Engineer: The target is a DUF1826 domain-containing protein from Sphingomonas.

Target sequence: MAIGDAIHILDHILQSPVALAVWRRAAPAGIAMLDLDSVDDLSFTLDPNDDAIAPLLDAGYPTDTARALRDDIAMLALAHRRLTGARTIAVRLDVIETDACHRFHADYVTLRMLSTYCGAATQWCRTATPDTIGQLGTGDVGVFKGRIAMAEPTILHRSPPVRATGEQRLLLVLDPA

Starting minibinder: RRGEIDPEKDPALVEAILKVRDYSEIEKVYQEFVSPEMSFSRFFDQASNIAMDKGEDIIERLR

Analyst: Every structure and binding effect here is a computer prediction, not a measurement.

Engineer: Is the binder substitution Asp22 to Ser harmful or helpful to the complex?

Analyst: Harmful, by prediction, so the starting design remains the baseline. Neither side chain at this loop position makes a lasting contact with the target. Elsewhere, binder Leu62 loses touch with target Tyr108, and the backbone of binder Ser41 gains a hydrogen bond to target Arg92. These shifts don't clearly explain the decline.

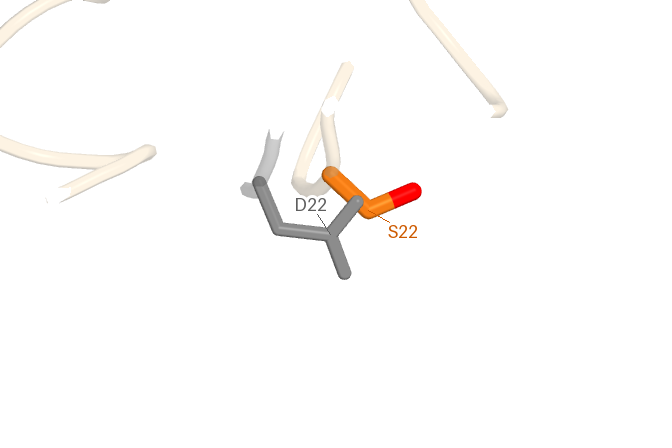
Binder Asp22 to Ser, with the old side chain gray and the new one orange; target residues, blue in close-ups, are too distant to appear here. Dashes in these pictures mark polar contacts in a single prediction; only those that persist from model to model count as bonds in the text.

Engineer: Real talk, is Ser41 to Met bad news for binding?

Analyst: Yes, predicted binding suffers badly. Ser41, in the binder's third helix, lies against target Arg92 and hydrogen-bonds to it. With Met, the binder can't be placed reliably on the target. Losing the hydroxyl and adding bulk may both contribute.

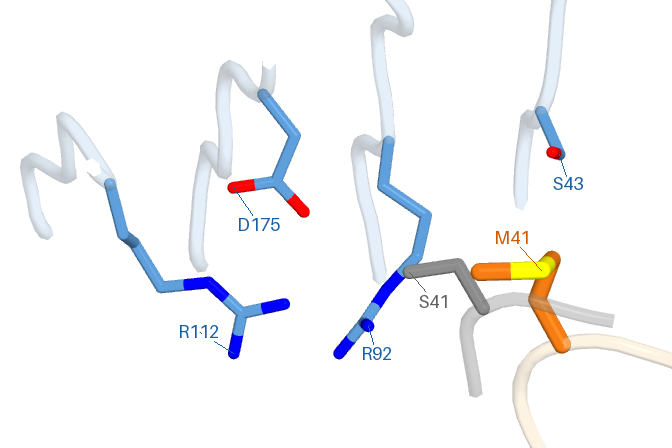
Binder Ser41 to Met, with target Ser43, Arg92, Arg112 and Asp175.

Engineer: Rate Asp45 to Phe: helps, hurts, or neutral?

Analyst: Hurts, and the predicted loss is large. Asp45, also in the third helix, forms salt bridges with target Arg92 and Arg112, and the Phe variant has no dependable binding mode. Those charge pairs probably outweigh any repulsion from nearby target Asp107.

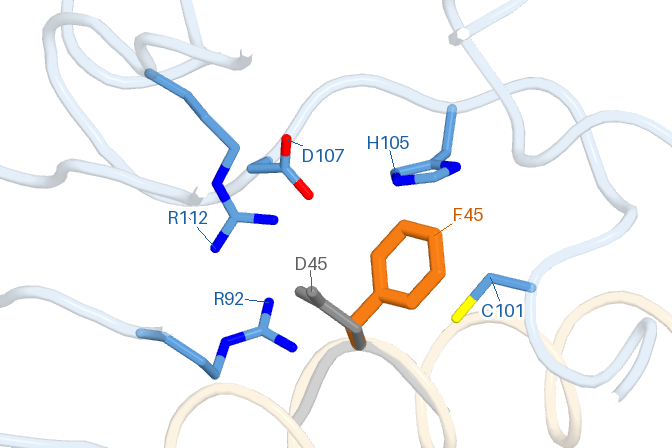
Binder Asp45 to Phe, overlaid on the baseline pose, with target Arg92, Asp107 and Arg112.

Engineer: Does Ile59 to Asp harm or help the complex?

Analyst: It harms the modelled complex severely. Ile59, in the binder's fourth helix, nestles against target Tyr108 and Arg147. Asp gives up that packing and brings a negative charge near target Asp107, while binder Tyr23 and Phe44 also lose contact with Tyr108. This spot appears to need a hydrophobic side chain.

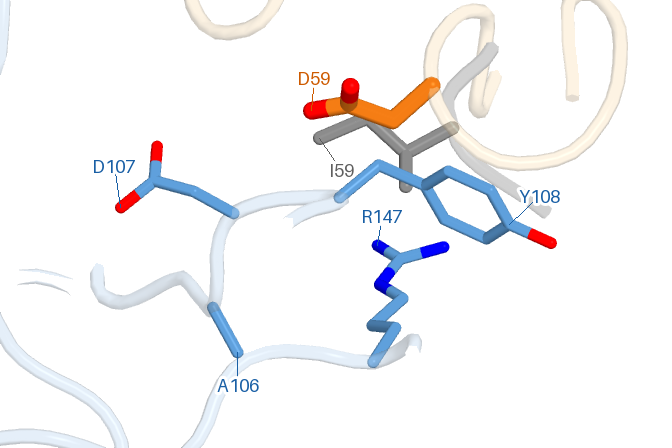
Binder Ile59 to Asp, with target Asp107, Tyr108 and Arg147.

Engineer: Is Arg63 to Gln bad news for binding?

Analyst: No, good news: predicted binding rises, and this variant becomes the baseline. Arg63, the binder's last residue, touches target Ala151 and hydrogen-bonds to its backbone, but sits near the positive charge of target Arg147. Neutral Gln instead rests against Arg147 and bonds to its backbone. Relief of repulsion plausibly helps, even though binder Glu60 loses its salt bridge to that arginine.

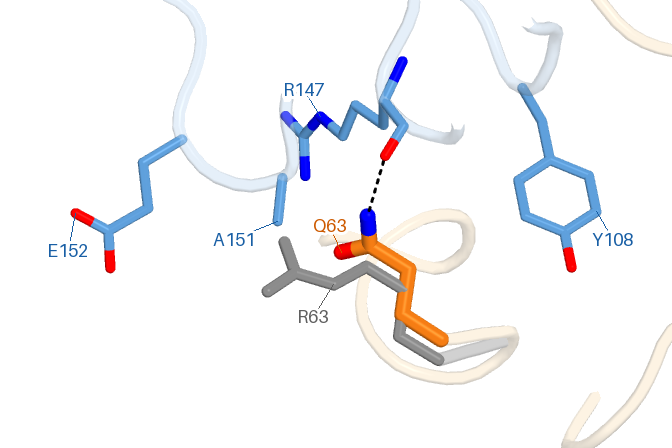
Binder Arg63 to Gln, with target Tyr108, Arg147 and Ala151.

Engineer: How does Asn49 to Phe rate: helps, hurts, or neutral?

Analyst: Hurts greatly, in the prediction. From the third helix, binder Asn49 fits against target Cys101 and Arg103 and hydrogen-bonds to the target backbone at His102 and Arg103. A phenyl ring can't supply those bonds, and no convincing bound arrangement emerges.

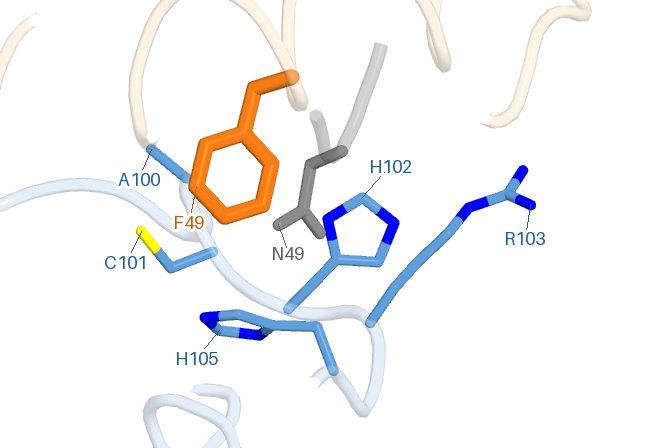
Binder Asn49 to Phe, with target Cys101, His102 and Arg103.

Engineer: And Asn49 to Ser, harmful or helpful?

Analyst: Harmful, again by a wide computed margin. Ser is small and polar, yet the binder's placement is uncertain here too, so bulk alone can't explain both variants. The likely requirement is Asn's amide, with the reach and geometry to meet the target backbone.

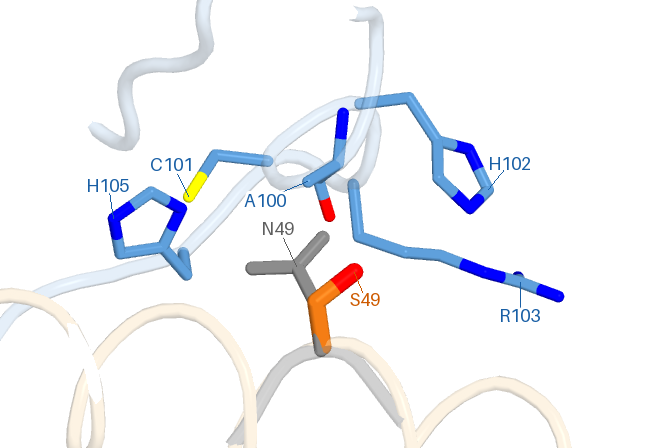
Binder Asn49 to Ser, overlaid on the baseline pose, with target Cys101, His102 and Arg103.

Engineer: Real talk, is Phe44 to Trp bad news?

Analyst: Yes, expected binding drops sharply. Phe44, in the binder's third helix, leans on target Tyr108, whereas Trp holds no consistent target contact. The backbone of binder Ser41 gains a hydrogen bond to target Arg92, but that doesn't compensate. Being aromatic seems insufficient, perhaps because the larger ring fits poorly.

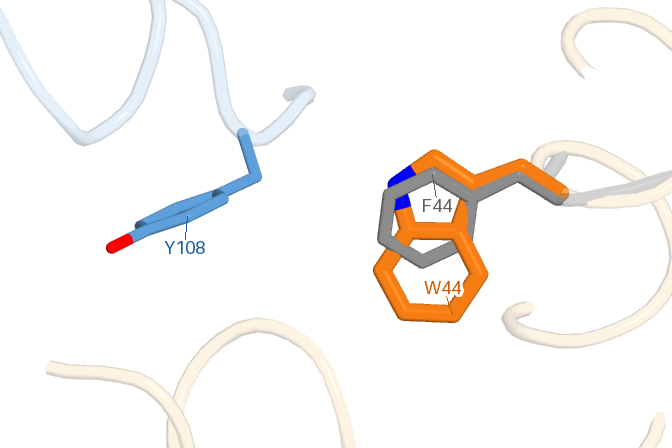
Binder Phe44 to Trp, with target Tyr108.

Engineer: Rate Ser41 to Glu: helps, hurts, or neutral?

Analyst: Hurts predicted binding badly. Glu still touches target Arg92 but forms no salt bridge with it, and hydrogen-bonds to target Ser43 instead. Binder Arg42 loses its packing against Arg92, and binder Tyr23 parts from target Tyr108. Together with the Met variant, this suggests that position 41 needs a small side chain, even with an opposite charge on offer.

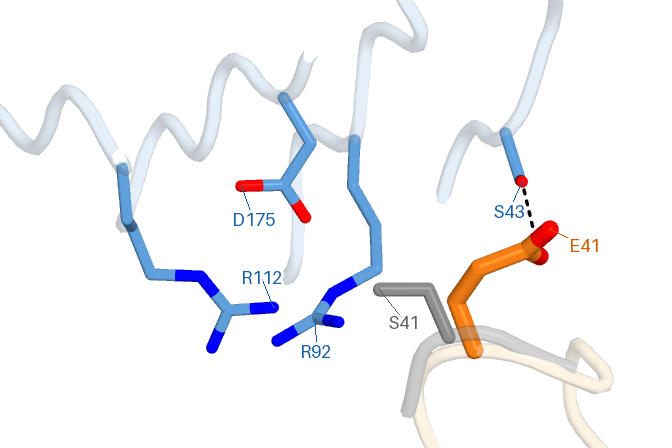
Binder Ser41 to Glu, with target Ser43, Arg92, Arg112 and Asp175.

Engineer: Is Met52 to Tyr harmful or helpful to the complex?

Analyst: Very harmful, as modelled. Met52, in the binder's third helix, lies along target Arg103 and His105. With Tyr, the prediction settles on no trustworthy complex. A flexible chain may follow this surface in a way a rigid ring can't.

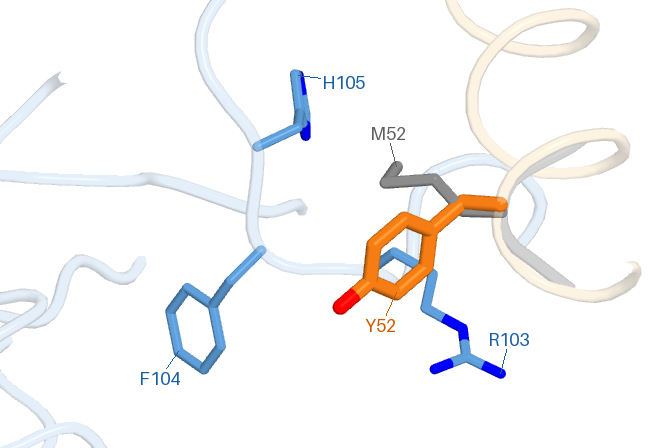
Binder Met52 to Tyr, overlaid on the baseline pose, with target Arg103, Phe104 and His105.

Engineer: Is Tyr23 to Glu bad news for binding?

Analyst: No, good news: computed binding improves, so Glu23 joins Gln63 in the baseline. Tyr23, in the binder's second helix, simply rests against target Tyr108. Glu keeps that contact and adds a hydrogen bond, a carboxylate being a good partner for a tyrosine hydroxyl. That probably helps, although the backbone of binder Ser41 also gains a bond to target Arg92.

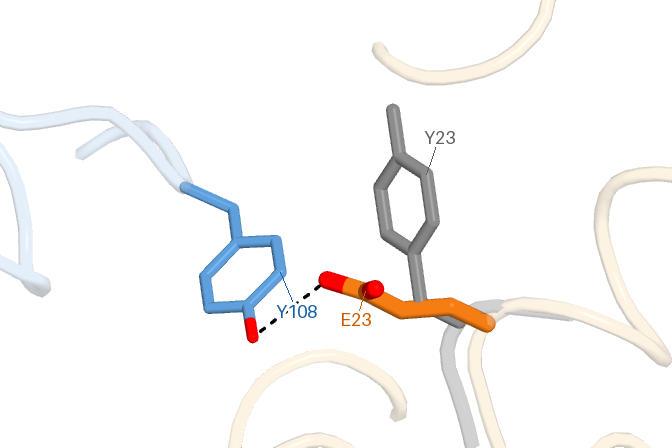
Binder Tyr23 to Glu, with target Tyr108.

Engineer: Your rating for Asp53 to Tyr: helps, hurts, or neutral?

Analyst: Hurts, with a steep predicted fall. Asp53, in the binder's third helix, hydrogen-bonds to target His102 and forms a salt bridge with target Arg103. Tyr leaves the binding geometry unresolved, possibly through both lost charge and added size.

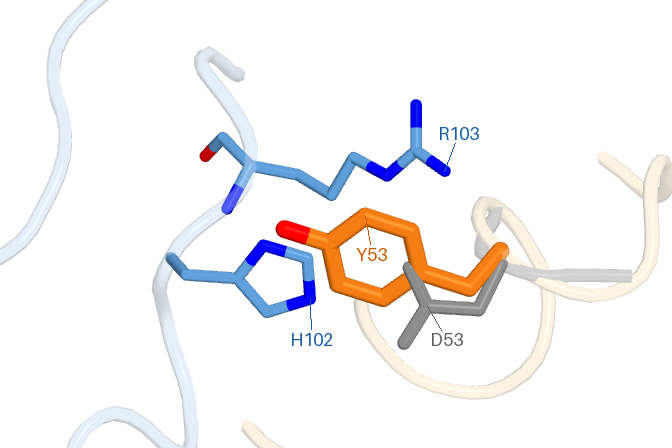
Binder Asp53 to Tyr, overlaid on the baseline pose, with target His102 and Arg103.

Engineer: Is Asp53 to Asn harmful or helpful?

Analyst: Harmful in the prediction, though less so than Tyr. Asn hydrogen-bonds to target His102 and Arg103 and stays against the arginine, but the salt bridge is gone. Since Asn and Asp are nearly the same shape, the charge itself appears to matter.

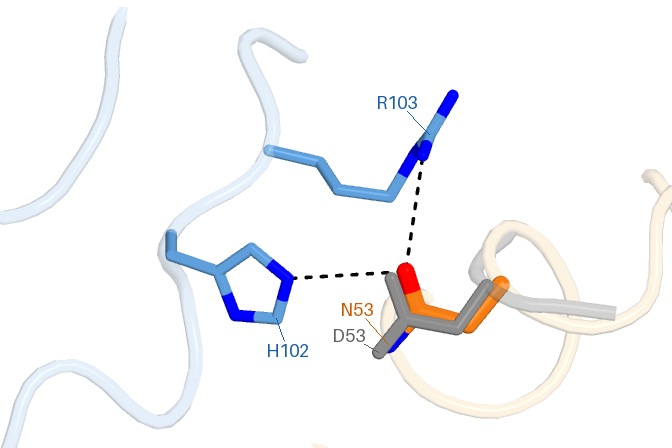
Binder Asp53 to Asn, with target His102 and Arg103.

Engineer: Real talk, is Glu60 to Leu bad news for binding?

Analyst: Yes, modelled binding suffers heavily. Either residue at this fourth-helix position only grazes target Arg147, so direct contacts don't explain it. Elsewhere, binder Glu23 and Phe44 lose their packing with target Tyr108, and binder Gln63 loses its bond to the Arg147 backbone. The substitution may disturb how this side of the binder sits.

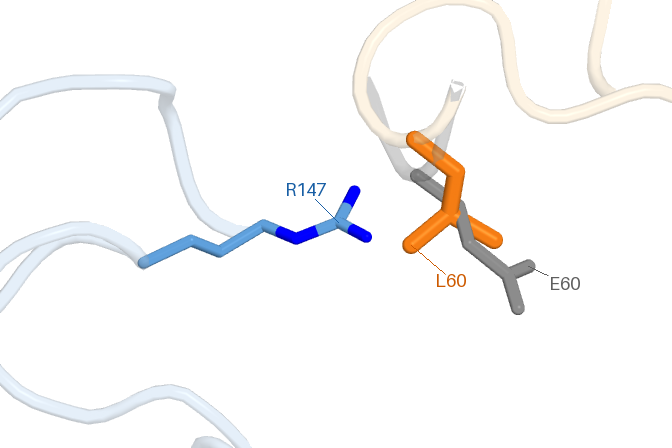
Binder Glu60 to Leu, with target Arg147.

Engineer: Rate Asp53 to Ile: helps, hurts, or neutral?

Analyst: Hurts, and the computed penalty is large. Ile touches target His102 but loses the hydrogen bond to it and the salt bridge to target Arg103. Binder Glu23 also loses its packing against target Tyr108. The variants at position 53 suggest that a short polar side chain does part of the job and a negative charge completes it.

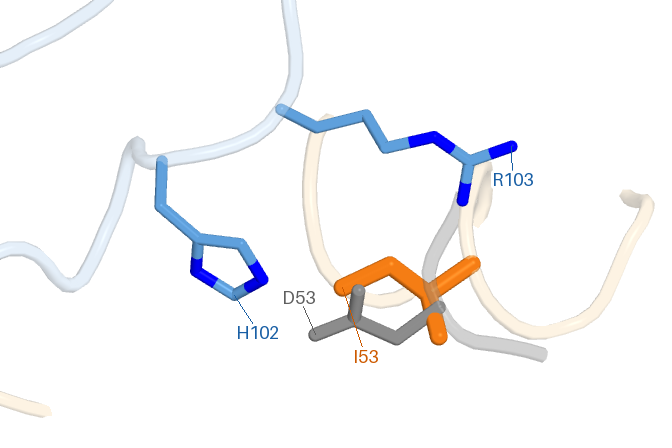
Binder Asp53 to Ile, with target His102 and Arg103.

Engineer: Is Gly3 to Arg harmful or helpful to the complex?

Analyst: Helpful, by prediction, and Arg3 is carried into the baseline. Gly3, in the binder's N-terminal loop, only brushes target Thr98. Arg forms salt bridges with target Asp41 and Glu97, lies against target Asp41 and Val95, and hydrogen-bonds to the backbone of target Val39. A long, positive side chain seems well matched to this acidic patch.

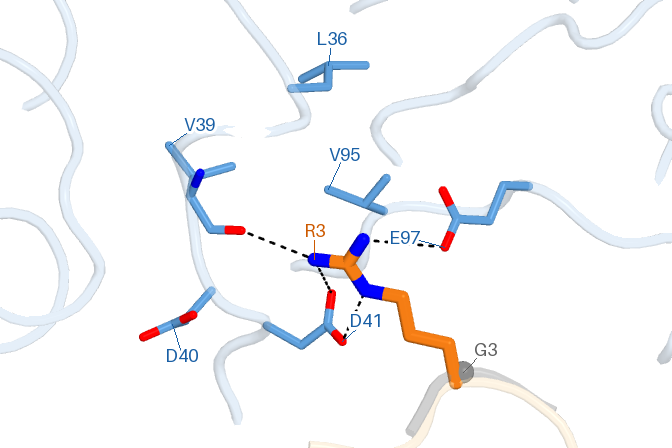
Binder Gly3 to Arg, with target Val39, Asp41, Val95 and Glu97.

Engineer: Is Arg1 to Ser bad news for binding?

Analyst: No, it's neutral news: predicted binding is about the same, and the baseline keeps Arg1. In that baseline, this terminal residue pairs with target Asp40 and bonds to the backbone of target Val39. Ser hydrogen-bonds to target Asp41 instead, while binder Asn49 gains bonds to target His102 and the backbone of target Ala100. The gains may offset the losses.

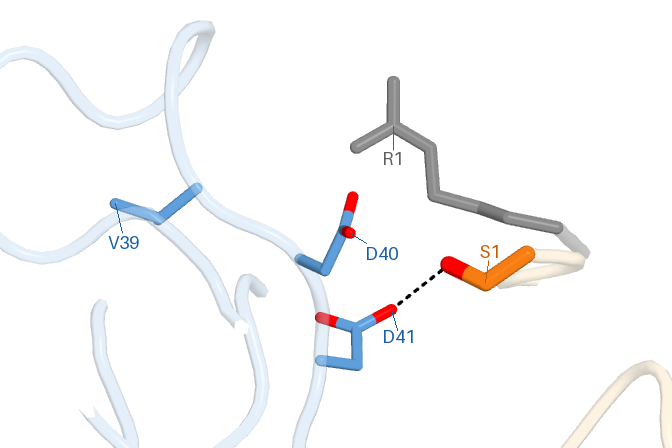
Binder Arg1 to Ser, with target Val39, Asp40 and Asp41.

Engineer: Rate Arg42 to Lys: helps, hurts, or neutral?

Analyst: Hurts expected binding. Arg42, in the binder's third helix, forms salt bridges with target Asp41 and Asp94 and bonds to the backbone of target Val95. Lys keeps the Asp41 bridge and the packing against target Arg92 and Asp94, but loses the Asp94 bridge and the backbone bond. Its amine presumably can't span the partners that arginine's broad guanidinium group reaches.

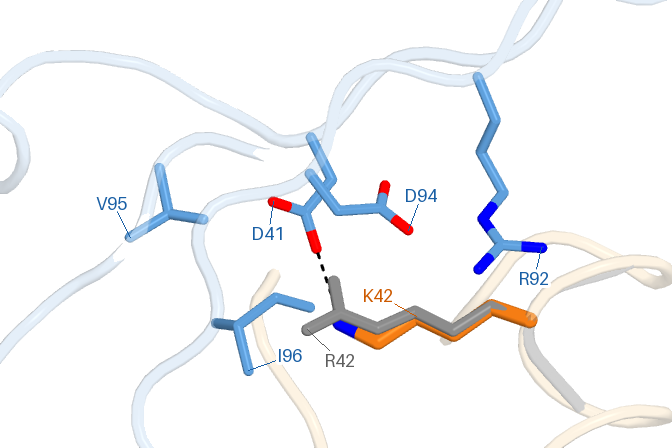
Binder Arg42 to Lys, with target Asp41, Arg92, Asp94 and Val95.

Engineer: Which design is best overall?

Analyst: The one combining Gly3 to Arg, Tyr23 to Glu and Arg63 to Gln. It is predicted to be far better than the start, and its interface is modelled with confidence.

Final sequence: RRREIDPEKDPALVEAILKVRDESEIEKVYQEFVSPEMSFSRFFDQASNIAMDKGEDIIERLQ

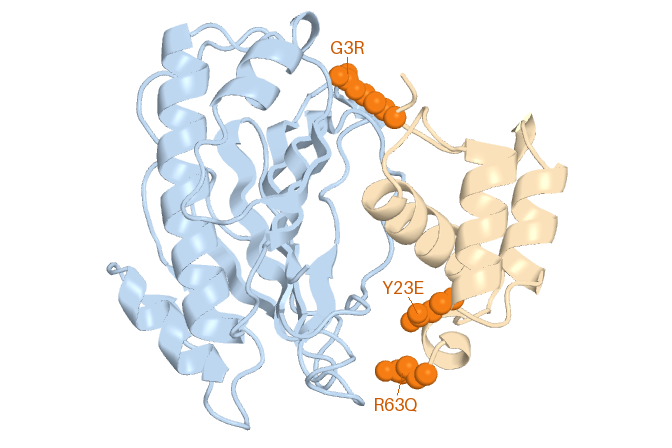
The whole final complex, with the target pale blue, the binder pale orange, and binder Arg3, Glu23 and Gln63 as orange spheres.

Engineer: So what does this target want from a binder?

Analyst: The predictions favor a third helix with closely matched polar side chains. That means small Ser41 beside target Arg92, Arg42 across target Asp41 and Asp94, Asp45 paired with target Arg92 and Arg112, Asn49 on the target backbone at His102 and Arg103, and Asp53 engaging those same two residues. Flexible binder Met52 suits the neighboring surface at target His105.

Around target Tyr108, they favor hydrophobic packing from binder Phe44 and Ile59, plus a hydrogen bond from binder Glu23. At the binder's ends, they prefer Arg3 reaching the target's acidic patch and neutral Gln63 beside target Arg147, while position 1 tolerates Ser.

They disfavor longer side chains at binder position 41, the larger rings tried at 44, 49 and 52, and loss of the acids at 45 and 53. Asp at 59 and Leu at 60 also fare badly. Even modest changes, such as Arg42 to Lys, Asn49 to Ser and Asp53 to Asn, are predicted to weaken binding, so the central helix appears to need reach, shape and charge matched together.